# Nanobody replacements against a weevil aldose reductase-like protein

The target, an aldose reductase-like protein from Curculionidae (possibly a single domain): MVVPNALLLGKYEFPVVGYGTWQSNNEEELEKALNAALETGYRHIDTAYIYNNEHIIGKVLQQWISSGKLKREELFITTKLPMQAIHEDRVEPFIKESLERLQLDYVDLYLIHFPICTKPREAYSKVPFEVDDTDHIAVWKKLEEQVDAGRTRTIGVSNFNIKQIDRIVKNSRIKPACLQVEIHVFLQQRELVEFAQKNGVVVVAYCPLANPGINKFYKKLGLP

The starting nanobody: EVQLVESGGGLVQTGGSLRLSCTASGSLLLINRVGWYRQVPGTQYELVAGISMNGGTGYEDSVKGRFTISRDNAKNTLYLQMNSLKPEDTGMYYCAGKLIIDGEKSWGQGTQVTVSS

Computed backbone of the complex, before any changes:
Amino acid sequence: MVVPNALLLGKYEFPVVGYGTWQSNNEEELEKALNAALETGYRHIDTAYIYNNEHIIGKVLQQWISSGKLKREELFITTKLPMQAIHEDRVEPFIKESLERLQLDYVDLYLIHFPICTKPREAYSKVPFEVDDTDHIAVWKKLEEQVDAGRTRTIGVSNFNIKQIDRIVKNSRIKPACLQVEIHVFLQQRELVEFAQKNGVVVVAYCPLANPGINKFYKKLGLP
Amino acid sequence: EVQLVESGGGLVQTGGSLRLSCTASGSLLLINRVGWYRQVPGTQYELVAGISMNGGTGYEDSVKGRFTISRDNAKNTLYLQMNSLKPEDTGMYYCAGKLIIDGEKSWGQGTQVTVSS
């Protein structure tokens, strides 16, 4: 028997407002911002392997937890599997590395960051990224294993389209809990959102607030 | 680094149609947001149409219903179908986008669209 939707959403209250960390990996600035967010009452921290800030987040969270200011179960931590790890052989090593960086035994939500697989590359490599083949179902089964192992409570996808989500849903033991996508007044996603909601997939919108290109677009449209 | 090359511009009469193409030198899949911008003489650049990696589209109000953006990932090509063209659509049209990983912007050289009365 599988209890995916009720356990993921009805049992774990999903904090509506989360603090996104994609902006910077500057340690001092992120530490200050994260401490301020936690003092204000944010409990959902959203990060990703490719942001190169998981170790900074881990440091701050460890200080709050070890001092008794905060219990781990009060936090909702999201991180994401990078494109270079969208292969069945690389899922487990990469979530283990994220957990080590975050200094956590588990995360609350683990997302496939993008539907595109790239070939592995070394840090600081100047070689251009290369698209590679993958099987999303094989990758998803490895993510389901991470739920079974207790490394993540829920799993989901980011930047997937309708066909890709439908294929996962039809071939999965654990449905995607969440779809994270860019949604704002300029970029319509109505059909995608309706499809996800009908299949019990929670839609999480993100907006890159610090992106200079999107800021110019907002100014052109008269948005703040 | 991904290079973008536009084509398909030209001279057309009011009410006519043009189809712009933008071909990427690398995989278009590695560009998160890609779209068409234009510079109408005497104005700043404006985003005309955009398409996301997962197929979501957006249009500037003055072109909505007349222009259609699409992409063919197999050909690494972005298209802008422009119908019911008006003289105020005259301008230099650029294809632009940002790489997923580092956010580096890439712009094409532009293709001129001129709509005569």

The site consists mostly of loops. The target's Met83, Phe114, Ile116 and Phe129 offer hydrophobic surface, while Asn161, Glu182 and Gln189 offer polar partners. Numbering is sequential along each chain rather than following an antibody scheme.

All structures and binding effects here are computed, reflecting a model's assessment of the interface rather than measurements. Each candidate is made from and compared with the reference, the best design so far.

## Candidate 1

What follows from changing asparagine 32 to glutamine, methionine 53 to isoleucine and glycine 103 to glutamate? Asn32 grazes the target's Phe114 and Tyr206, Met53 rests on Phe114, Pro115 and Ile116, and Gly103 has no lasting contact.

Prediction: The modelled interaction gets stronger, making this the reference. Gln32 hydrogen-bonds to Tyr206, perhaps through its longer reach. Ile53 packs against Phe114, Ile116 and Asn159, and Glu103 brushes Gln23. Their separate contributions are unknown.

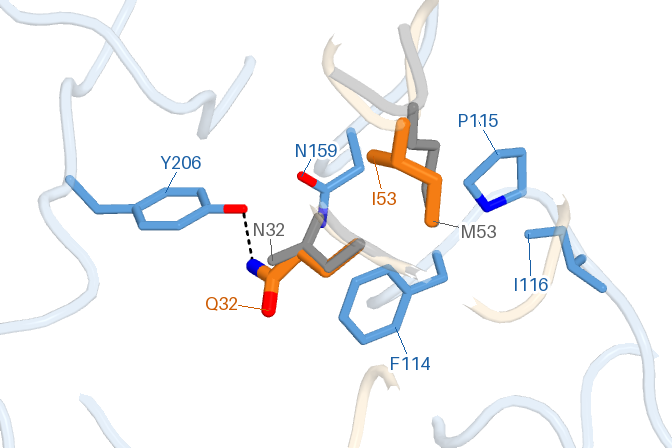
Methionine 53 to isoleucine and asparagine 32 to glutamine near Phe114, Ile116 and Tyr206, with old side chains gray, new ones orange and target residues blue. The close-ups each come from a single predicted structure, whose polar contacts are dashed; the description keeps to bonds found in a majority of the models.

## Candidate 2

How does the nanobody fare with arginine 33 to leucine, serine 52 to aspartate and threonine 57 to valine? Arg33 forms a salt bridge with the target's Glu182 and lies against Pro208. The other two skim Leu187, with Ser52 also near Gln189.

Prediction: By the model, it is far less likely to bind, and no reliable pose emerges. Losing the charge pair is one plausible cause.

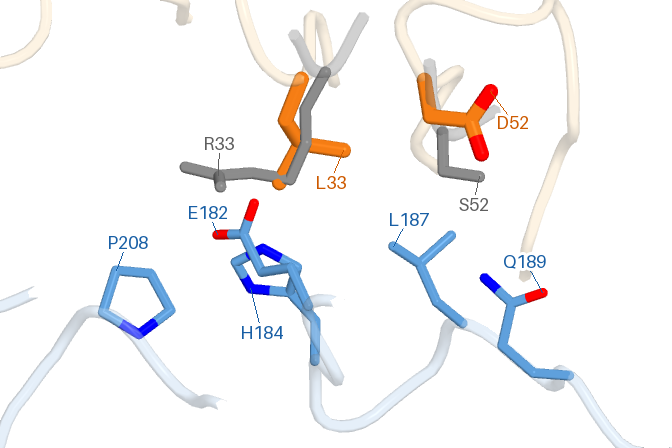
Arginine 33 to leucine and serine 52 to aspartate near target Glu182, Leu187 and Gln189.

## Candidate 3

What about arginine 33 to alanine, serine 52 to asparagine, threonine 57 to isoleucine and isoleucine 100 to valine? The first three have the contacts just described, and Ile100 sits against the target's Met83 and Phe114.

Prediction: The set is expected to hurt, and the pose is uncertain. Glu182 again loses its partner, although any of the four replacements could contribute.

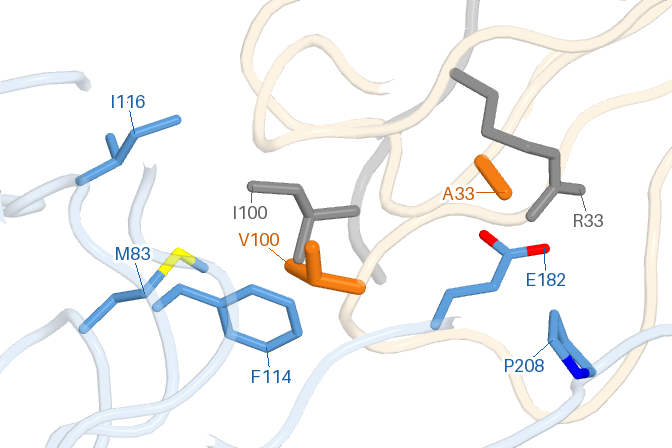
Isoleucine 100 to valine and arginine 33 to alanine near target Met83, Phe114 and Glu182.

## Candidate 4

Suppose isoleucine 100 to valine accompanies glycine 56 to asparagine. With Ile100 on the target's Met83 and Phe114, and Gly56 just reaching Leu187 and Gln189, what happens?

Prediction: The pair is expected to reduce affinity. Without a dependable pose the cause is unclear, but asparagine may fit poorly in glycine's place.

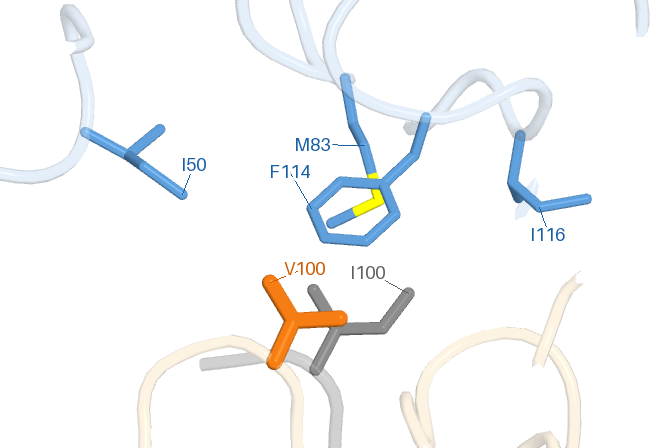
Isoleucine 100 to valine beside target Met83 and Phe114.

## Candidate 5

Ile101 in CDR3 packs against the target's Ile50 and Phe129. What does isoleucine 101 to leucine do?

Prediction: It is expected to enhance affinity and enters the reference. The partners are unchanged, so contacts alone do not explain the gain. Leucine's different branching may suit this hydrophobic surface.

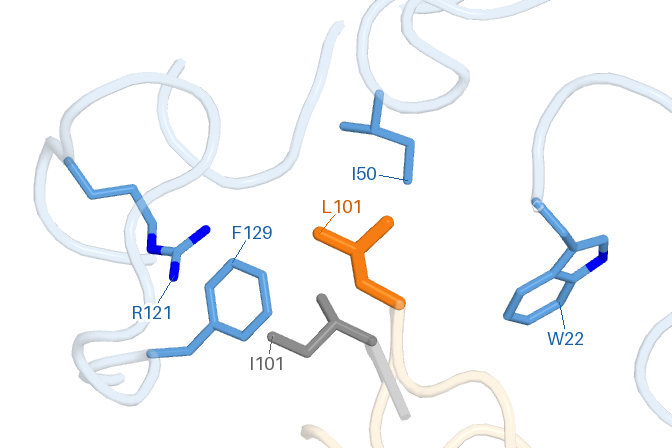
Isoleucine 101 to leucine beside target Ile50 and Phe129.

## Candidate 6

Ser27 in CDR1 lightly touches the target's Val131. What is the effect of serine 27 to proline?

Prediction: Modelled binding stays about level, so serine remains. Proline packs against Val131 and the nanobody's Leu30 gains contact with Ile116, but this extra packing brings no evident benefit.

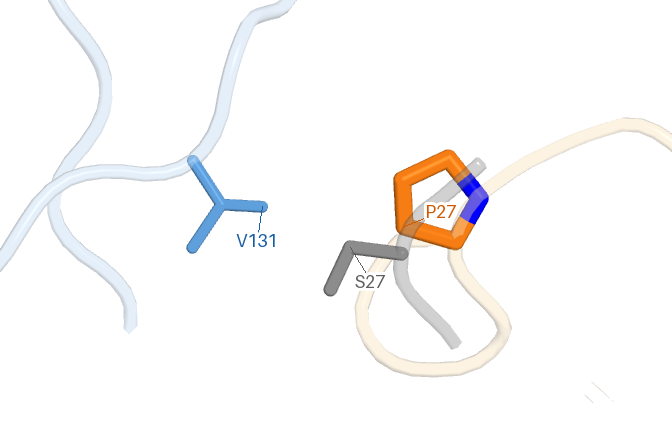
Serine 27 to proline beside target Val131.

## Candidate 7

Arg33 pairs with the target's Glu182, while Asn54 lies against Asn159 and hydrogen-bonds to Gln189. What comes of arginine 33 to tryptophan with asparagine 54 to tyrosine?

Prediction: The modelled interaction gets much weaker, with no trustworthy pose. The bulky rings may disrupt both polar contacts.

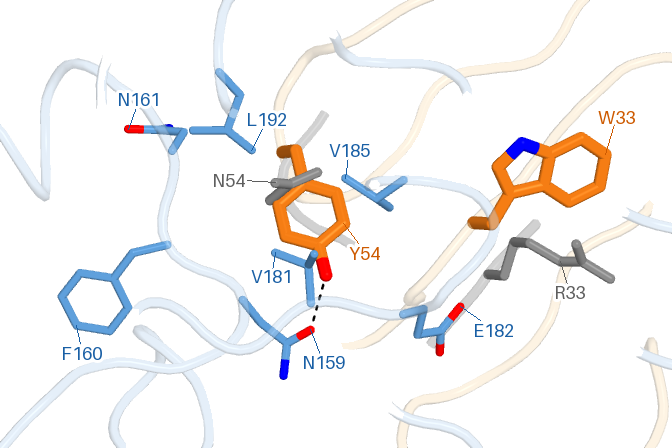
Asparagine 54 to tyrosine and arginine 33 to tryptophan near target Asn159, Asn161 and Glu182.

## Candidate 8

Lys98 grazes the target's Trp22. How does lysine 98 to arginine compare?

Prediction: Expected affinity hardly moves, and the reference stands. Arginine keeps the positive charge but finds no steady partner in this design.

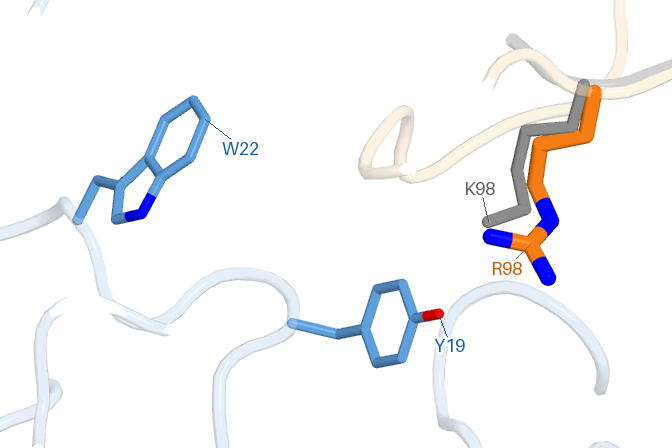
Lysine 98 to arginine near target Tyr19 and Trp22.

## Candidate 9

What results from glycine 50 to aspartate, glycine 56 to serine and lysine 105 to tyrosine? Gly50 skims the target's Phe186, Gly56 skims Leu187 and Gln189, and Lys105 has no regular contact.

Prediction: The set is expected to hurt badly. The model cannot place the nanobody confidently, so no contacts explain the loss.

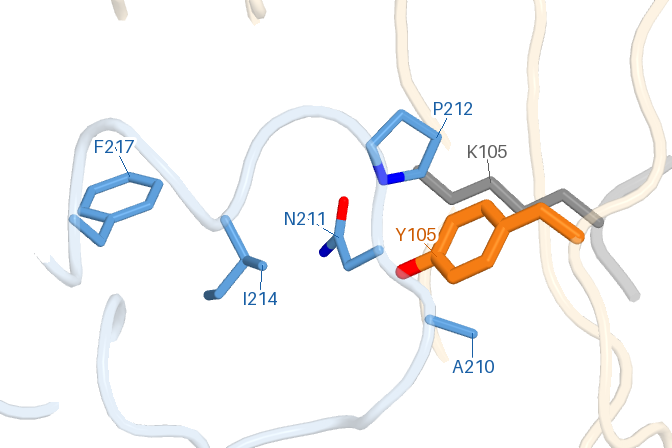
Lysine 105 to tyrosine near target Pro212, Ile214 and Phe217.

## Candidate 10

Consider isoleucine 31 to phenylalanine, glycine 56 to alanine, isoleucine 100 to valine and aspartate 102 to glutamate. Ile31 and Asp102 lack steady contacts, Gly56 borders the target's Leu187 and Gln189, and Ile100 meets Met83 and Phe114. How does binding respond?

Prediction: This candidate is more likely to bind, by the model, and becomes the reference. Ala56 packs against Gln189, Val100 keeps both partners, Glu102 brushes Trp22, and Phe31 stays unengaged. The nanobody's Gln32 now hydrogen-bonds to Asn159, while Asn54 leaves that residue and gains a backbone hydrogen bond with Asn161. These bonds may explain the gain. Valine 100 is evidently tolerated here, despite its presence in candidates 3 and 4.

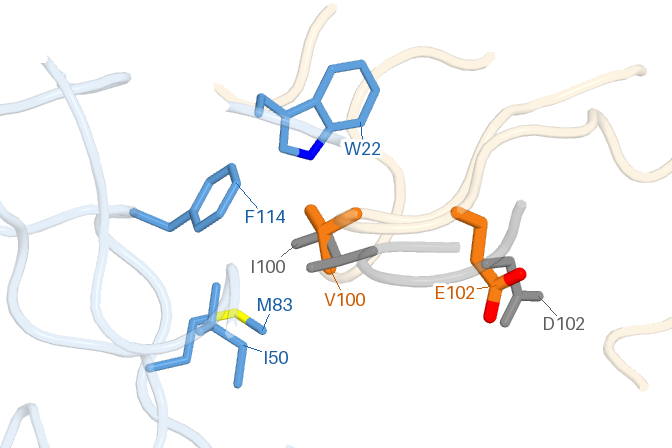
Isoleucine 100 to valine and aspartate 102 to glutamate near target Trp22, Met83 and Phe114.

## Candidate 11

What happens with glutamine 32 to tyrosine, asparagine 54 to tyrosine, tyrosine 59 to glycine and valine 100 to tyrosine? Gln32 hydrogen-bonds to the target's Asn159, and Asn54 to Asn161 and Gln189. Tyr59 grazes Phe186, and Val100 contacts Met83 and Phe114.

Prediction: Expected affinity drops sharply, and no convincing pose remains. Three new rings may crowd the interface and displace its hydrogen bonds.

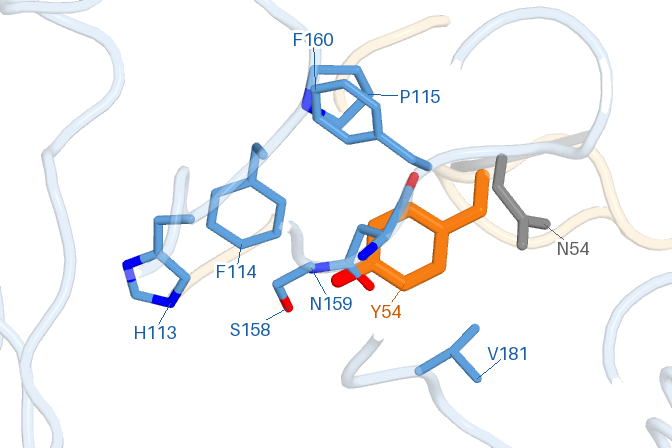
Asparagine 54 to tyrosine, laid onto the reference pose, near target Phe114, Asn159 and Phe160.

## Candidate 12

Leu29 rests on the target's Ile116, Gly50 skims Phe186, and Leu101 meets Ile50. What follows from leucine 29 to histidine, glycine 50 to lysine and leucine 101 to glutamate?

Prediction: The modelled interaction gets weaker. The pose shifts, with Lys50 forming a salt bridge to Glu182 and a hydrogen bond to His184, Glu101 pairing with Arg121, and His29 contacting Ile116 and Val131. However, the Gln32 bond to Asn159 and the Asn54 backbone bond to Asn161 disappear. The new charge pairs apparently fail to compensate.

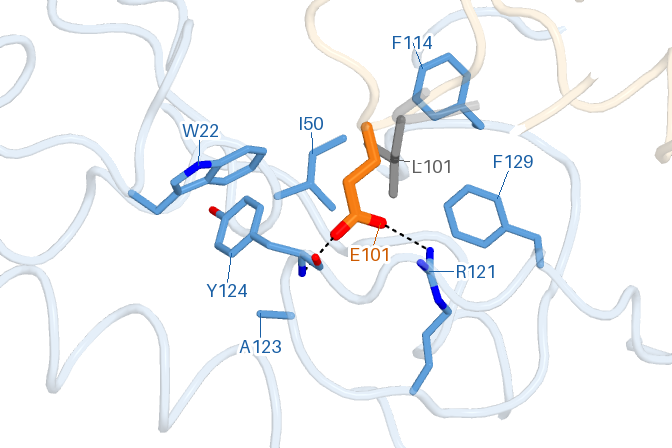
Leucine 101 to glutamate near target Ile50, Arg121 and Phe129.

## Candidate 13

Ser27 brushes the target's Val131, and Ile53 packs against Phe114 and Asn159. What about serine 27 to alanine with isoleucine 53 to glutamate?

Prediction: Binding is far less likely, by the model, and the pose is unresolved. Since position 27 tolerated proline, the charge placed against Phe114 is the likelier cause.

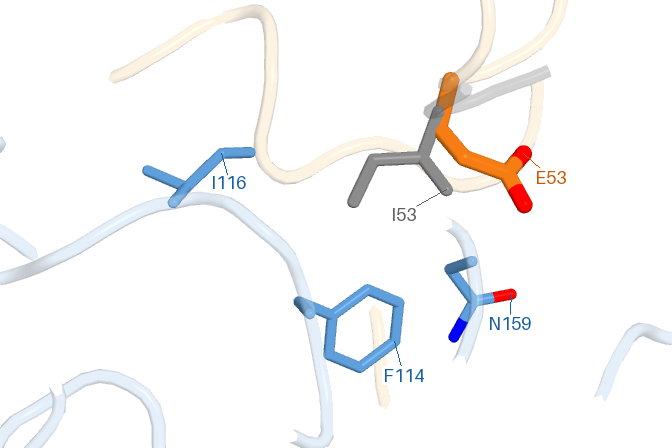
Isoleucine 53 to glutamate beside target Phe114, Ile116 and Asn159.

## Candidate 14

Asn54 bonds with the target's Asn161 and Gln189, while Val100 touches Met83 and Phe114. How do asparagine 54 to aspartate and valine 100 to isoleucine fare?

Prediction: They are expected to reduce affinity greatly, leaving no reliable pose. Isoleucine served in earlier references, so suspicion falls on aspartate, which adds a charge and removes a side-chain hydrogen-bond donor.

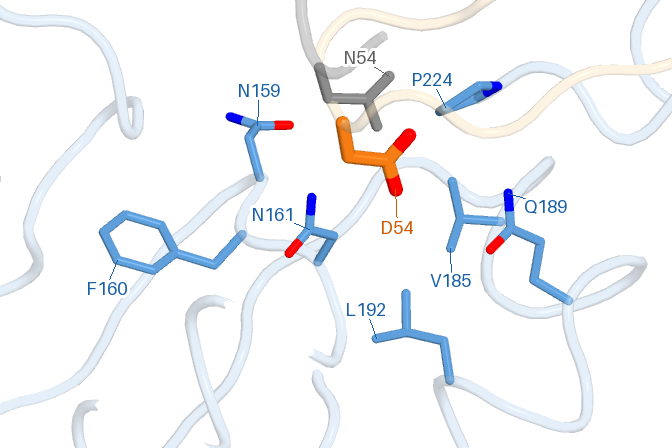
Asparagine 54 to aspartate near target Asn159, Asn161 and Gln189.

## Candidate 15

Gly55 has no lasting contact, and Lys98 grazes the target's Trp22. What comes of glycine 55 to aspartate with lysine 98 to arginine?

Prediction: The pair is expected to help and is kept. Asp55 hydrogen-bonds to Asn161 as the Asn54 backbone bond there lapses, and Arg98 forms a salt bridge with Glu182. The nanobody's Arg33 gains packing against Leu187, and Thr57 bonds backbone to backbone with Gln188. Arg98 made no difference in candidate 8, so any benefit probably depends on the other replacements.

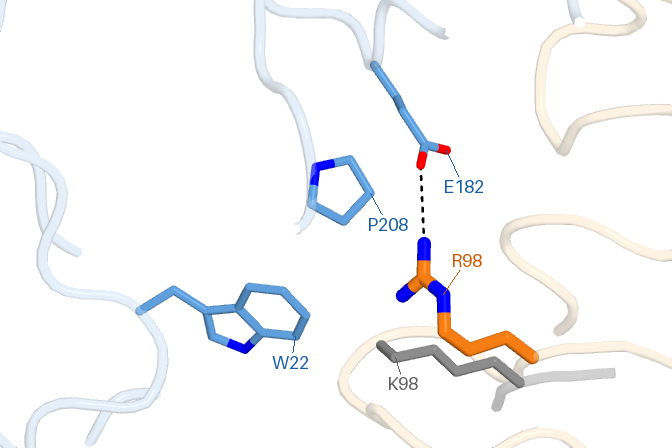
Lysine 98 to arginine near target Trp22, Glu182 and Pro208.

## What the target favors

Candidate 15 is the best design, combining the replacements of candidates 1, 5, 10 and 15. By the model it is far more likely to bind than the start, with moderate confidence in the interface.

Its sequence: EVQLVESGGGLVQTGGSLRLSCTASGSLLLFQRVGWYRQVPGTQYELVAGISINDATGYEDSVKGRFTISRDNAKNTLYLQMNSLKPEDTGMYYCAGRLVLEEEKSWGQGTQVTVSS

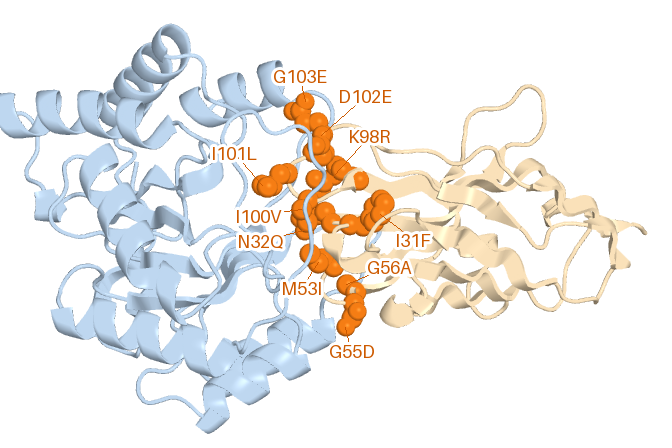
The final complex, with the target pale blue, the nanobody pale orange and side chains differing from the start as orange spheres.

The predictions favor aliphatic side chains against the target's hydrophobic loops: Leu29 and Ile53 on Ile116, Leu30 on Phe129 and Val131, Val100 on Met83 and Phe114, and Leu101 on Ile50, Phe114 and Phe129. Framework Leu47 covers the target's Phe186.

On the polar side, they favor nanobody arginines 33 and 98 facing Glu182, with hydrogen bonds from Gln32 to Asn159, Asp55 to Asn161 and Asn54 to Gln189, where the small Ala56 also packs.

They argue against replacing Arg33 or Asn54, putting glutamate at 53 or 101, and adding tyrosine at 32 or 100, although each of these was tried only alongside other replacements.